# Shaping a nanobody against DsrE

This site on the bacterial sulfur reduction protein DsrE posed a problem of mixed chemistry. Its largely helical surface combined acidic side chains, a lysine, neutral polar groups and a hydrophobic patch. A binder covering such a surface has to bury the greasy parts while compensating the polar ones for the water they lose.

Target sequence: MTDNVVIVLSCGTDNPNRSTRALFLAMAAHKEGKNVTVFLLDDGVNIAIQGITENIRAATGDSADDHLSYLQANNVPILVCTPCAKYRRMTEENMIEGARLATGAELIGLSCNGTVISL

Starting nanobody: EVQLVESGGGLVQPGGSLRLSCAASRFPISRDFMYWVRQAPGKGLEWVSEIIGIRDRTKYPDSVKGRFTISRDNAKNTLYLQMNSLRPEDTAVYYCAAGGYPGPYSRYGYYDYRGQGTLVTVSS

Modelled complex:
């Protein structure tokens, strides 16, 4: 049994409902006292671009930007798949605070030591 | 134990201003959602404002937008509500609230903590 939760998100602006829900679940898990990490893959890396969550509108009326603001305020790690980010020409200079580049090996290590919720 | 203690309420004339304060104990106001909510006589709770995040993102319903400003002093662990251009319909007990979830959830009263309230009366 572990208190580690990894939220893996592969959608960004292309799926505003899933991206909003993933960030909500990361926040909810943190509020439940879990050790939370968010891992962004593929189009999900767009979440880590400064300003992008301000443009995400979910059908449920909640705000991805609010959820992200909570995660940043609580220093929840936001890991960004390196090849996914490089393909999209992202740099650490244009990424949000609290985000860093990370590897598939890091994701596998996290998944072996925690519960994974993939959206 | 978390405590939220509101102050600054009172009697004010229409068009006047008041500043409410909420001193928080054992709850770091910089790390979660903070809100002001109010309850007019005989009415339910009405969400009035919300603040979150490193950049102090704020939101207001149309009924108070442009007149009320939420802010906080993280060093003093204190939340504020500056109320300008007050109207008789702003008469209510004002509560500081914390935690829970923002947006639609805050309208349904899902707060982890709420203070005792401070009465604001707007009357001639």
């Amino acid at each position: 049994m572990t208190d580690n939760v990894v939220i893996v998100l592969s959608c960004g602006t292309d799926n505003p409902n899933r991206s909003t829900r993933a960030l909500f679940l990361a926040m909810a898990a943190h509020k439940e006292g879990k050790n939370v990490t968010v891992f962004l893959l593929d189009d999900g890396v767009n979440i880590a671009i400064q300003g992008i969550t301000e443009n995400i509108r979910a059908a449920t009326g909640d705000s991805a930007d609010d959820h992200l603001s909570y995660l940043q305020a609580n220093n929840v790690p936001i890991l960004v798949c390196t090849p996914c980010a490089k393909y999209r020409r992202m740099t650490e200079e244009n990424m949000i605070e609290g985000a860093r580049l990370a590897t598939g090996a890091e994701l596998i290590g996290l998944s072996c030591n925690g519960t994974v919720i993939s959206l | 134990e978390v405590q939220l203690v509101e102050s600054g309420g009172g009697l004010v004339q229409p068009g006047g201003s008041l500043r409410l304060s909420c001193a928080a104990s054992r709850f770091p106001i910089s790390r979660d959602f903070m809100y002001w909510v109010r309850q007019a006589p005989g009415k339910g709770l009405e969400w009035v404002s919300e603040i979150i995040g490193i950049r102090d993102r704020t939101k207001y319903p149309d009924s108070v937008k442009g007149r009320f400003t939420i802010s906080r002093d993280n060093a003093k662990n204190t939340l504020y509500l500056q109320m300008n251009s007050l109207r008789p319909e702003d008469t209510a007990v004002y509560y500081c609230a914390a935690g829970g979830y923002p947006g639609p959830y805050s309208r349904y009263g899902y707060y982890d903590y709420r203070g005792q309230g401070t009465l604001v009366t707007v009357s001639s």

All structures and binding effects described here were predicted by computation, and none was measured. Residues are numbered sequentially along each chain, without an antibody numbering scheme.

In the starting model, the nanobody's CDR2 loop faced the target's acidic D65 and D66, CDR3 covered its F24 and M27, and CDR1 reached its K31 and N74. At each step, a script made changes to the best design so far, called the template.

Step 1. E50→Y, in CDR2, was predicted to be beneficial. The glutamate had held a negative charge near the target's D66, whereas tyrosine lay against that aspartate and hydrogen-bonded to it. A likely repulsion had become an attraction, and this design became the template.

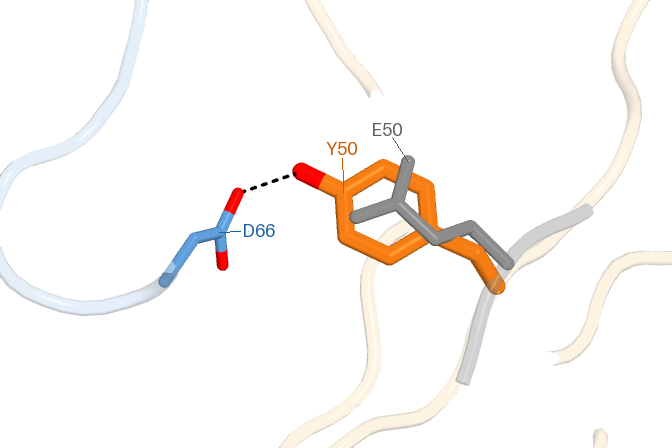
E50→Y beside target D66, with the old side chain in gray, the new one in orange and the target in blue. Dashes in these pictures mark polar contacts in a single prediction; the description keeps to bonds found in a majority of the models.

Step 2. D32→W, in CDR1, was predicted to be strongly deleterious. The aspartate had formed a salt bridge with the target's K31 and rested against its Y70. The variant could not be placed reliably on the target, leaving lost charge and added bulk as possible causes.

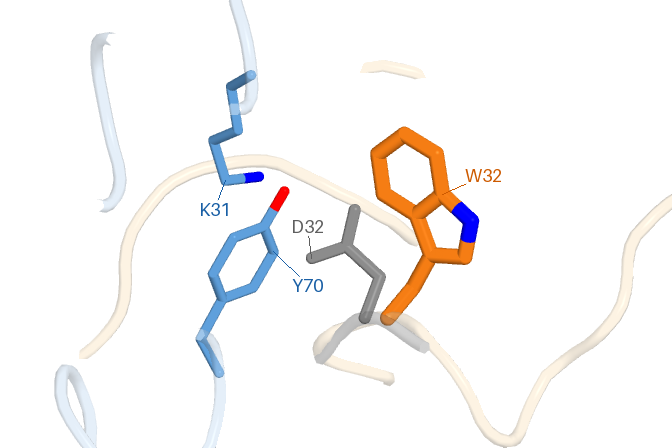
D32→W with target residues K31 and Y70.

Step 3. The prediction for G99→Y, in CDR3, was strongly deleterious. The glycine had only grazed the target's K31, and the tyrosine variant gave no trustworthy model of the complex. The contacts did not explain this, though the loop may have lacked room for a ring.

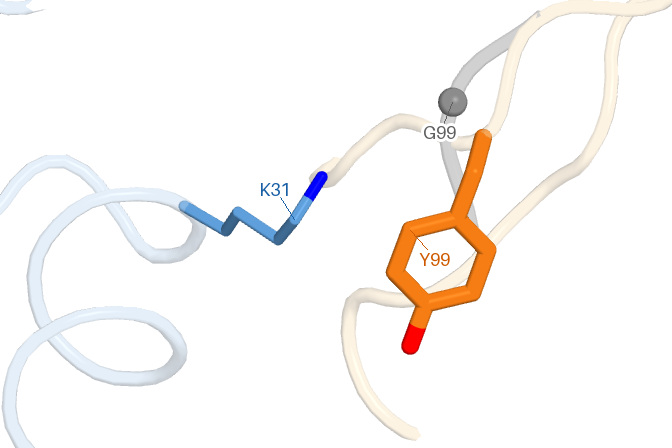
G99→Y near target K31, with the variant laid onto the template's pose.

Step 4. Next door, G100→W was predicted to be strongly deleterious. The glycine's backbone had hydrogen-bonded to the target's K31. Tryptophan lost that bond and, for all its surface, found no lasting contact in return.

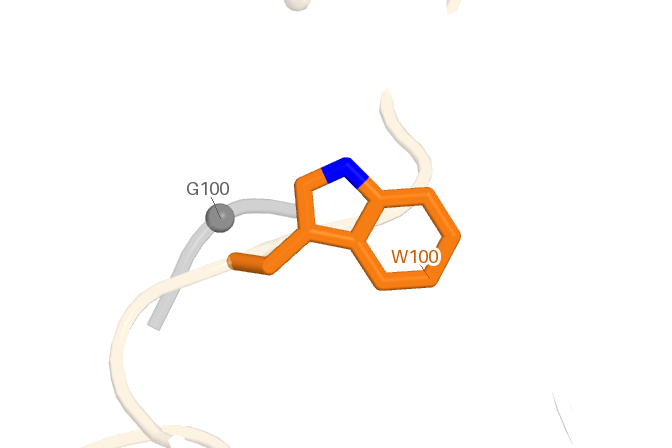
G100→W, with no target residue close enough to draw.

Step 5. R31→Q, in CDR1, came out neutral in the prediction. Both residues hydrogen-bonded to the target's N74 through the binder's backbone, which probably explained why the side chain could be swapped. The template kept arginine.

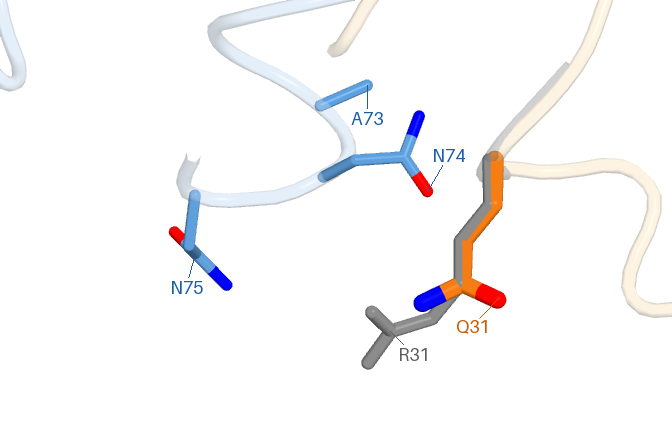
R31→Q with target residues A73, N74 and N75.

Step 6. G100→Q was predicted to be deleterious. Glutamine is slimmer and more flexible than tryptophan, yet it too lost the backbone bond to the target's K31. New packing between the binder's R31 and the target's N74 apparently fell short of compensating.

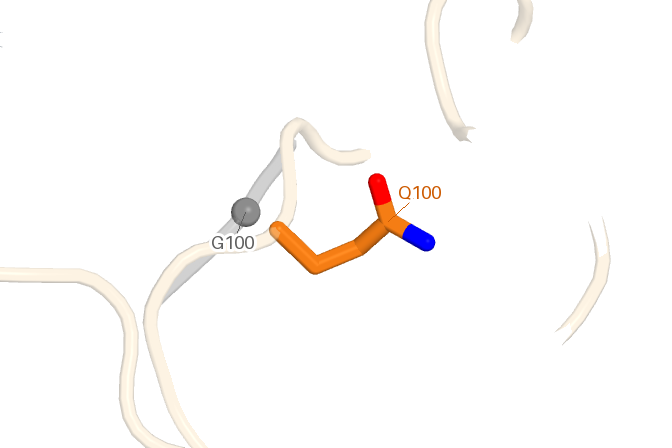
G100→Q, with no target residue within drawing range.

Step 7. G100→A was also predicted to be deleterious. Alanine merely brushed the target's K31, although the binder's G99 picked up a backbone bond to that lysine and its R57 bonded to target S63. A cost from a single methyl group suggested that the loop needed glycine's small size or backbone freedom.

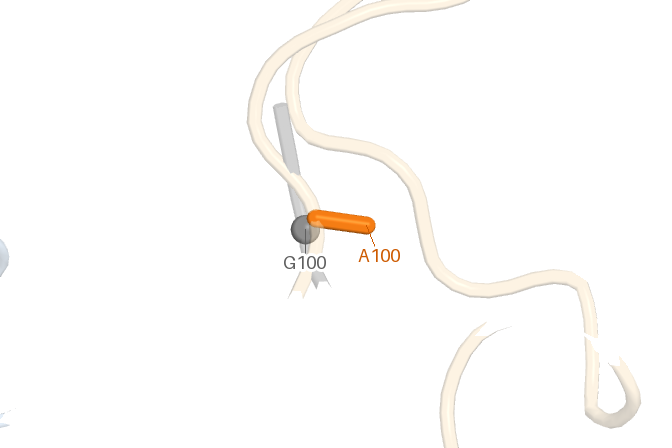
G100→A, with no target residue near enough to show.

Step 8. Together, D32→Y/Y101→K were predicted to be strongly deleterious, and no dependable binding arrangement emerged. The pair removed the salt bridge to the target's K31 and the CDR3 ring that had covered its F24, M27 and K31. Lysine seemed a poor match for a greasy patch beside another lysine, but neither change could be blamed separately.

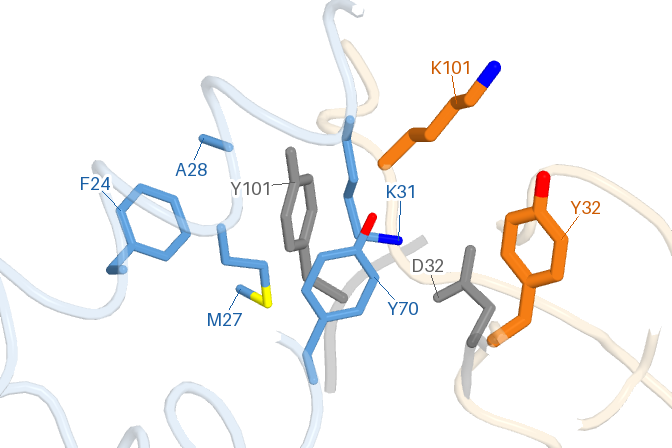
D32→Y/Y101→K laid onto the template's pose, with target F24, M27, A28, K31 and Y70.

Step 9. For D32→L, the predicted effect was strongly deleterious. Leucine is near aspartate in size but uncharged, and it kept neither the bridge to target K31 nor the packing against target Y70. Taken with step 2, this pointed to the carboxylate as what mattered.

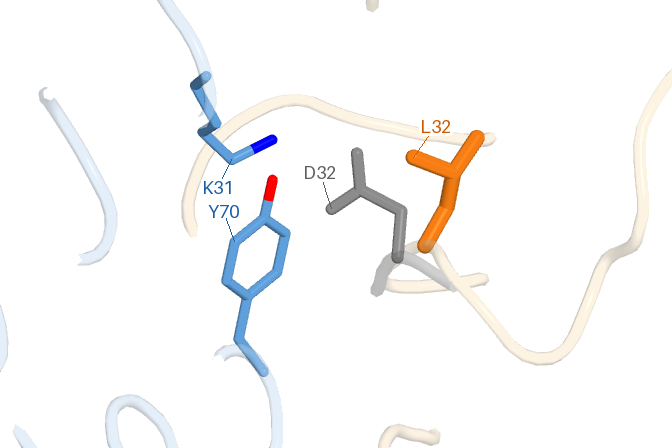
D32→L with target residues K31 and Y70.

Step 10. Y50→F was predicted to be deleterious. The ring still lay against the target's D66, but without a hydroxyl it could not donate a hydrogen bond. Tyrosine's advantage therefore seemed to go beyond removing a repulsive charge.

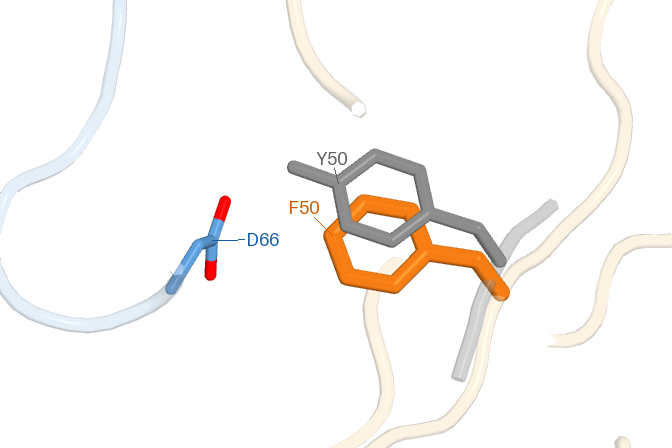
Y50→F beside target D66.

Step 11. The CDR2 pair Y50→E/I52→F was predicted to be strongly deleterious. Glutamate put a negative charge back beside the target's D66, while binder position 52 shifted its packing from target S69 and Y70 to D66 and S69. The binder's P102 also gained contact with target M27. Undoing step 1 probably contributed to the loss, but phenylalanine's own effect remained unknown.

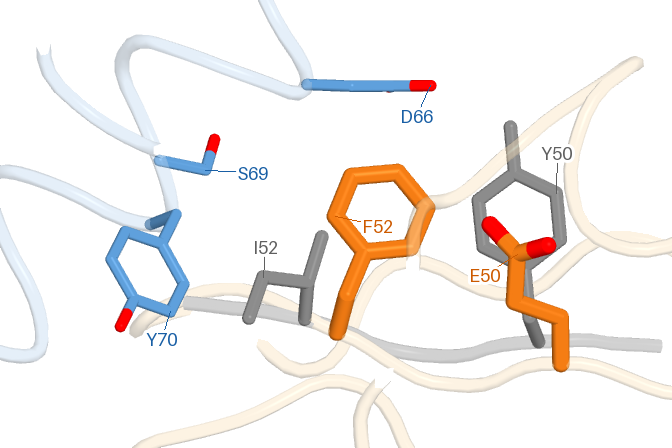
Y50→E/I52→F with target residues D66, S69 and Y70.

Step 12. R57→N, in CDR2, was predicted to be beneficial. Arginine had formed a salt bridge with the target's D65, whereas asparagine hydrogen-bonded to D65, its backbone and D66. Nearby, the binder's I54 gained backbone bonds to target S69, its I52 moved from target S69 to D66, and its F33 left target Y70. The shorter side chain may have let the loop settle closer. N57 joined Y50 in the template.

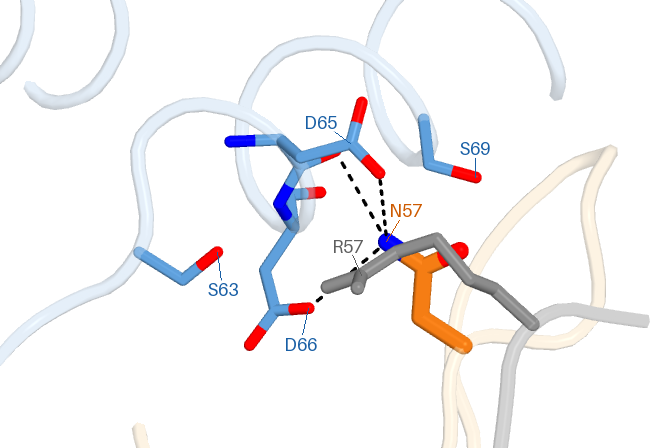
R57→N with target residues S63, D65, D66 and S69.

Step 13. On this template, G100→I was predicted to be strongly deleterious. The backbone bond to target K31 vanished again, and the binder's I54 lost contact with target E97. Branched isoleucine restricts the backbone, fitting the idea that this position needed glycine.

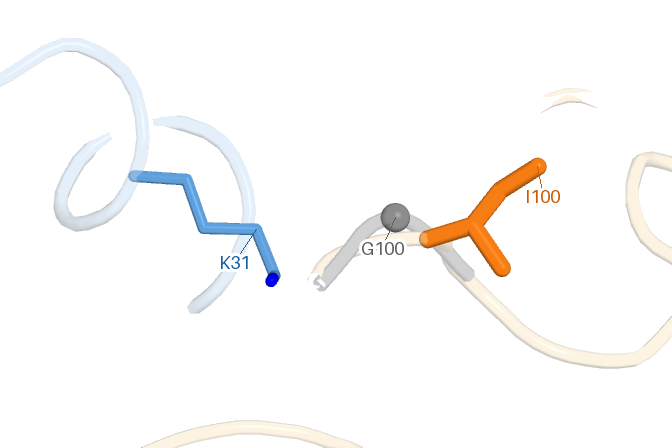
G100→I near target K31.

Step 14. I52→E had a strongly deleterious predicted effect. Isoleucine had nestled against the target's D66 and Y70. Glutamate hydrogen-bonded to target S69 but brought its charge close to target D65, and the binder's I54 and R55 each lost a backbone bond to S69. Repulsion plausibly unsettled the loop.

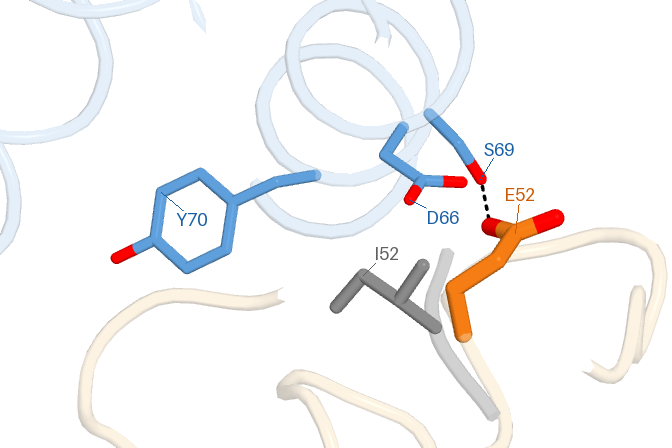
I52→E with target residues D66, S69 and Y70.

Step 15. R55→T, in CDR2, was predicted to be deleterious. Arginine had paired with the target's D65, bonded to its Q72, and held its S69 by packing and a backbone bond. Threonine kept none of these, and the binder's I54 and N57 lost hydrogen bonds too. The long arginine appeared to brace its neighbours.

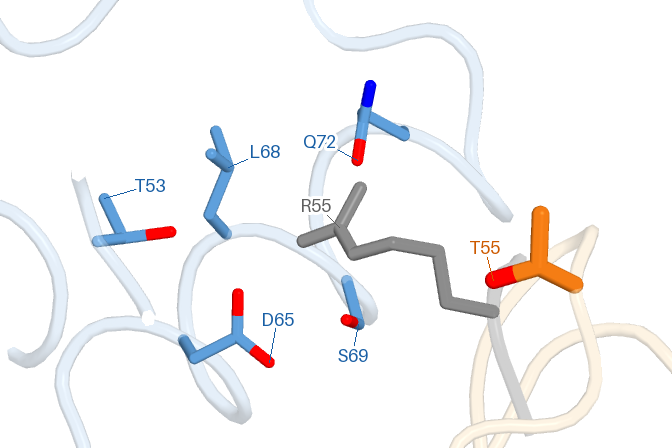
R55→T with target residues T53, D65, L68, S69 and Q72.

Step 16. In CDR3, P104→A/Y105→D was predicted to be beneficial. Alanine, like proline, only skimmed the target loop around T60 and G61. Tyrosine had bonded to the target's R21 and leaned on its F24, while aspartate found no consistent partner, and the binder's Y101 lost contact with target A28. These contacts did not explain the gain, and neither change was tested alone. Both entered the template.

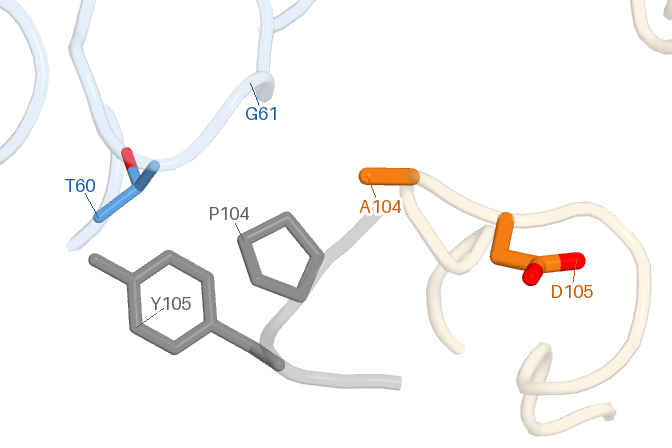
P104→A/Y105→D near target T60 and G61, with the old binder laid onto the new pose.

Step 17. K59→Y, in CDR2, was predicted to be strongly deleterious, and the variant's placement became uncertain. The lysine had bridged to target D66 in the starting design but had no persistent contact in the template, so direct contacts offered no explanation. Its positive charge may still have helped near the acidic patch.

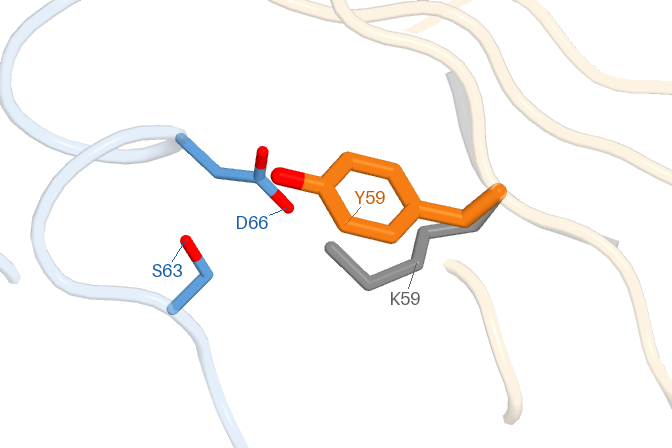
K59→Y laid onto the template's pose, with target S63 and D66.

Step 18. The prediction for G53→W, in CDR2, was strongly deleterious. Glycine had sat lightly against the target's S69, Y70 and A73. Tryptophan pressed on A73, but the binder's I54 and R55 lost their backbone bonds to target S69, as though the ring had wedged the loop away.

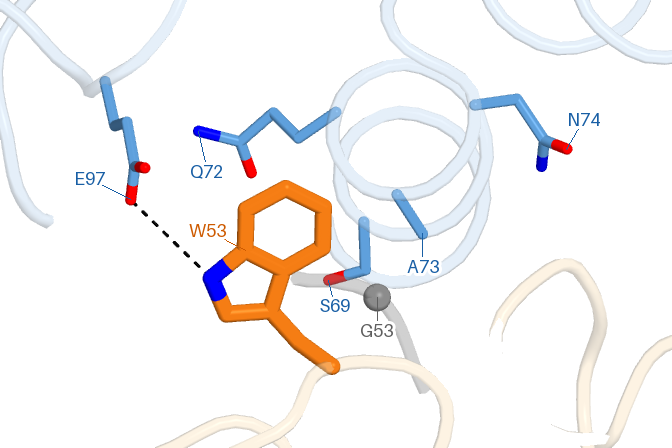
G53→W with target S69, Q72, A73, N74 and E97, the old binder laid onto the new pose.

The best design was the template from step 16, carrying E50→Y/R57→N/P104→A/Y105→D. It was predicted to be far better than the start, and its interface was modelled with confidence.

Final nanobody: EVQLVESGGGLVQPGGSLRLSCAASRFPISRDFMYWVRQAPGKGLEWVSYIIGIRDNTKYPDSVKGRFTISRDNAKNTLYLQMNSLRPEDTAVYYCAAGGYPGADSRYGYYDYRGQGTLVTVSS

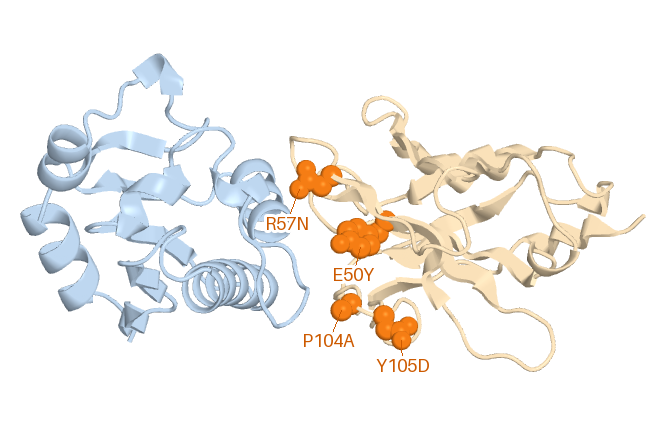
The final complex, with the target in pale blue, the binder in pale orange and side chains that differ from the start as orange spheres.

Opposite the target's D65 and D66, the predictions favored hydrogen-bond donors in CDR2: tyrosine with its hydroxyl at 50, arginine at 55 and asparagine at 57, where a short neutral amide outdid a salt bridge. The binder's I52 supplied packing, and its G53 seemed to leave room for the backbone of I54 and R55 to bond to target S69.

Around the target's K31, they favored aspartate at binder position 32 and glycine at 100, with the binder's aromatic F33 and Y101 covering target M27, and Y101 also reaching target F24. Binder position 31 tolerated glutamine, and A104 and D105 were favored as a pair for unclear reasons.

The predictions argued against acids at binder positions 50 and 52, large rings in place of G53, K59 or G99, and every replacement tried for D32 or G100. Overall, they favored matching the target's charged groups while preserving the close approach of the binder's backbone.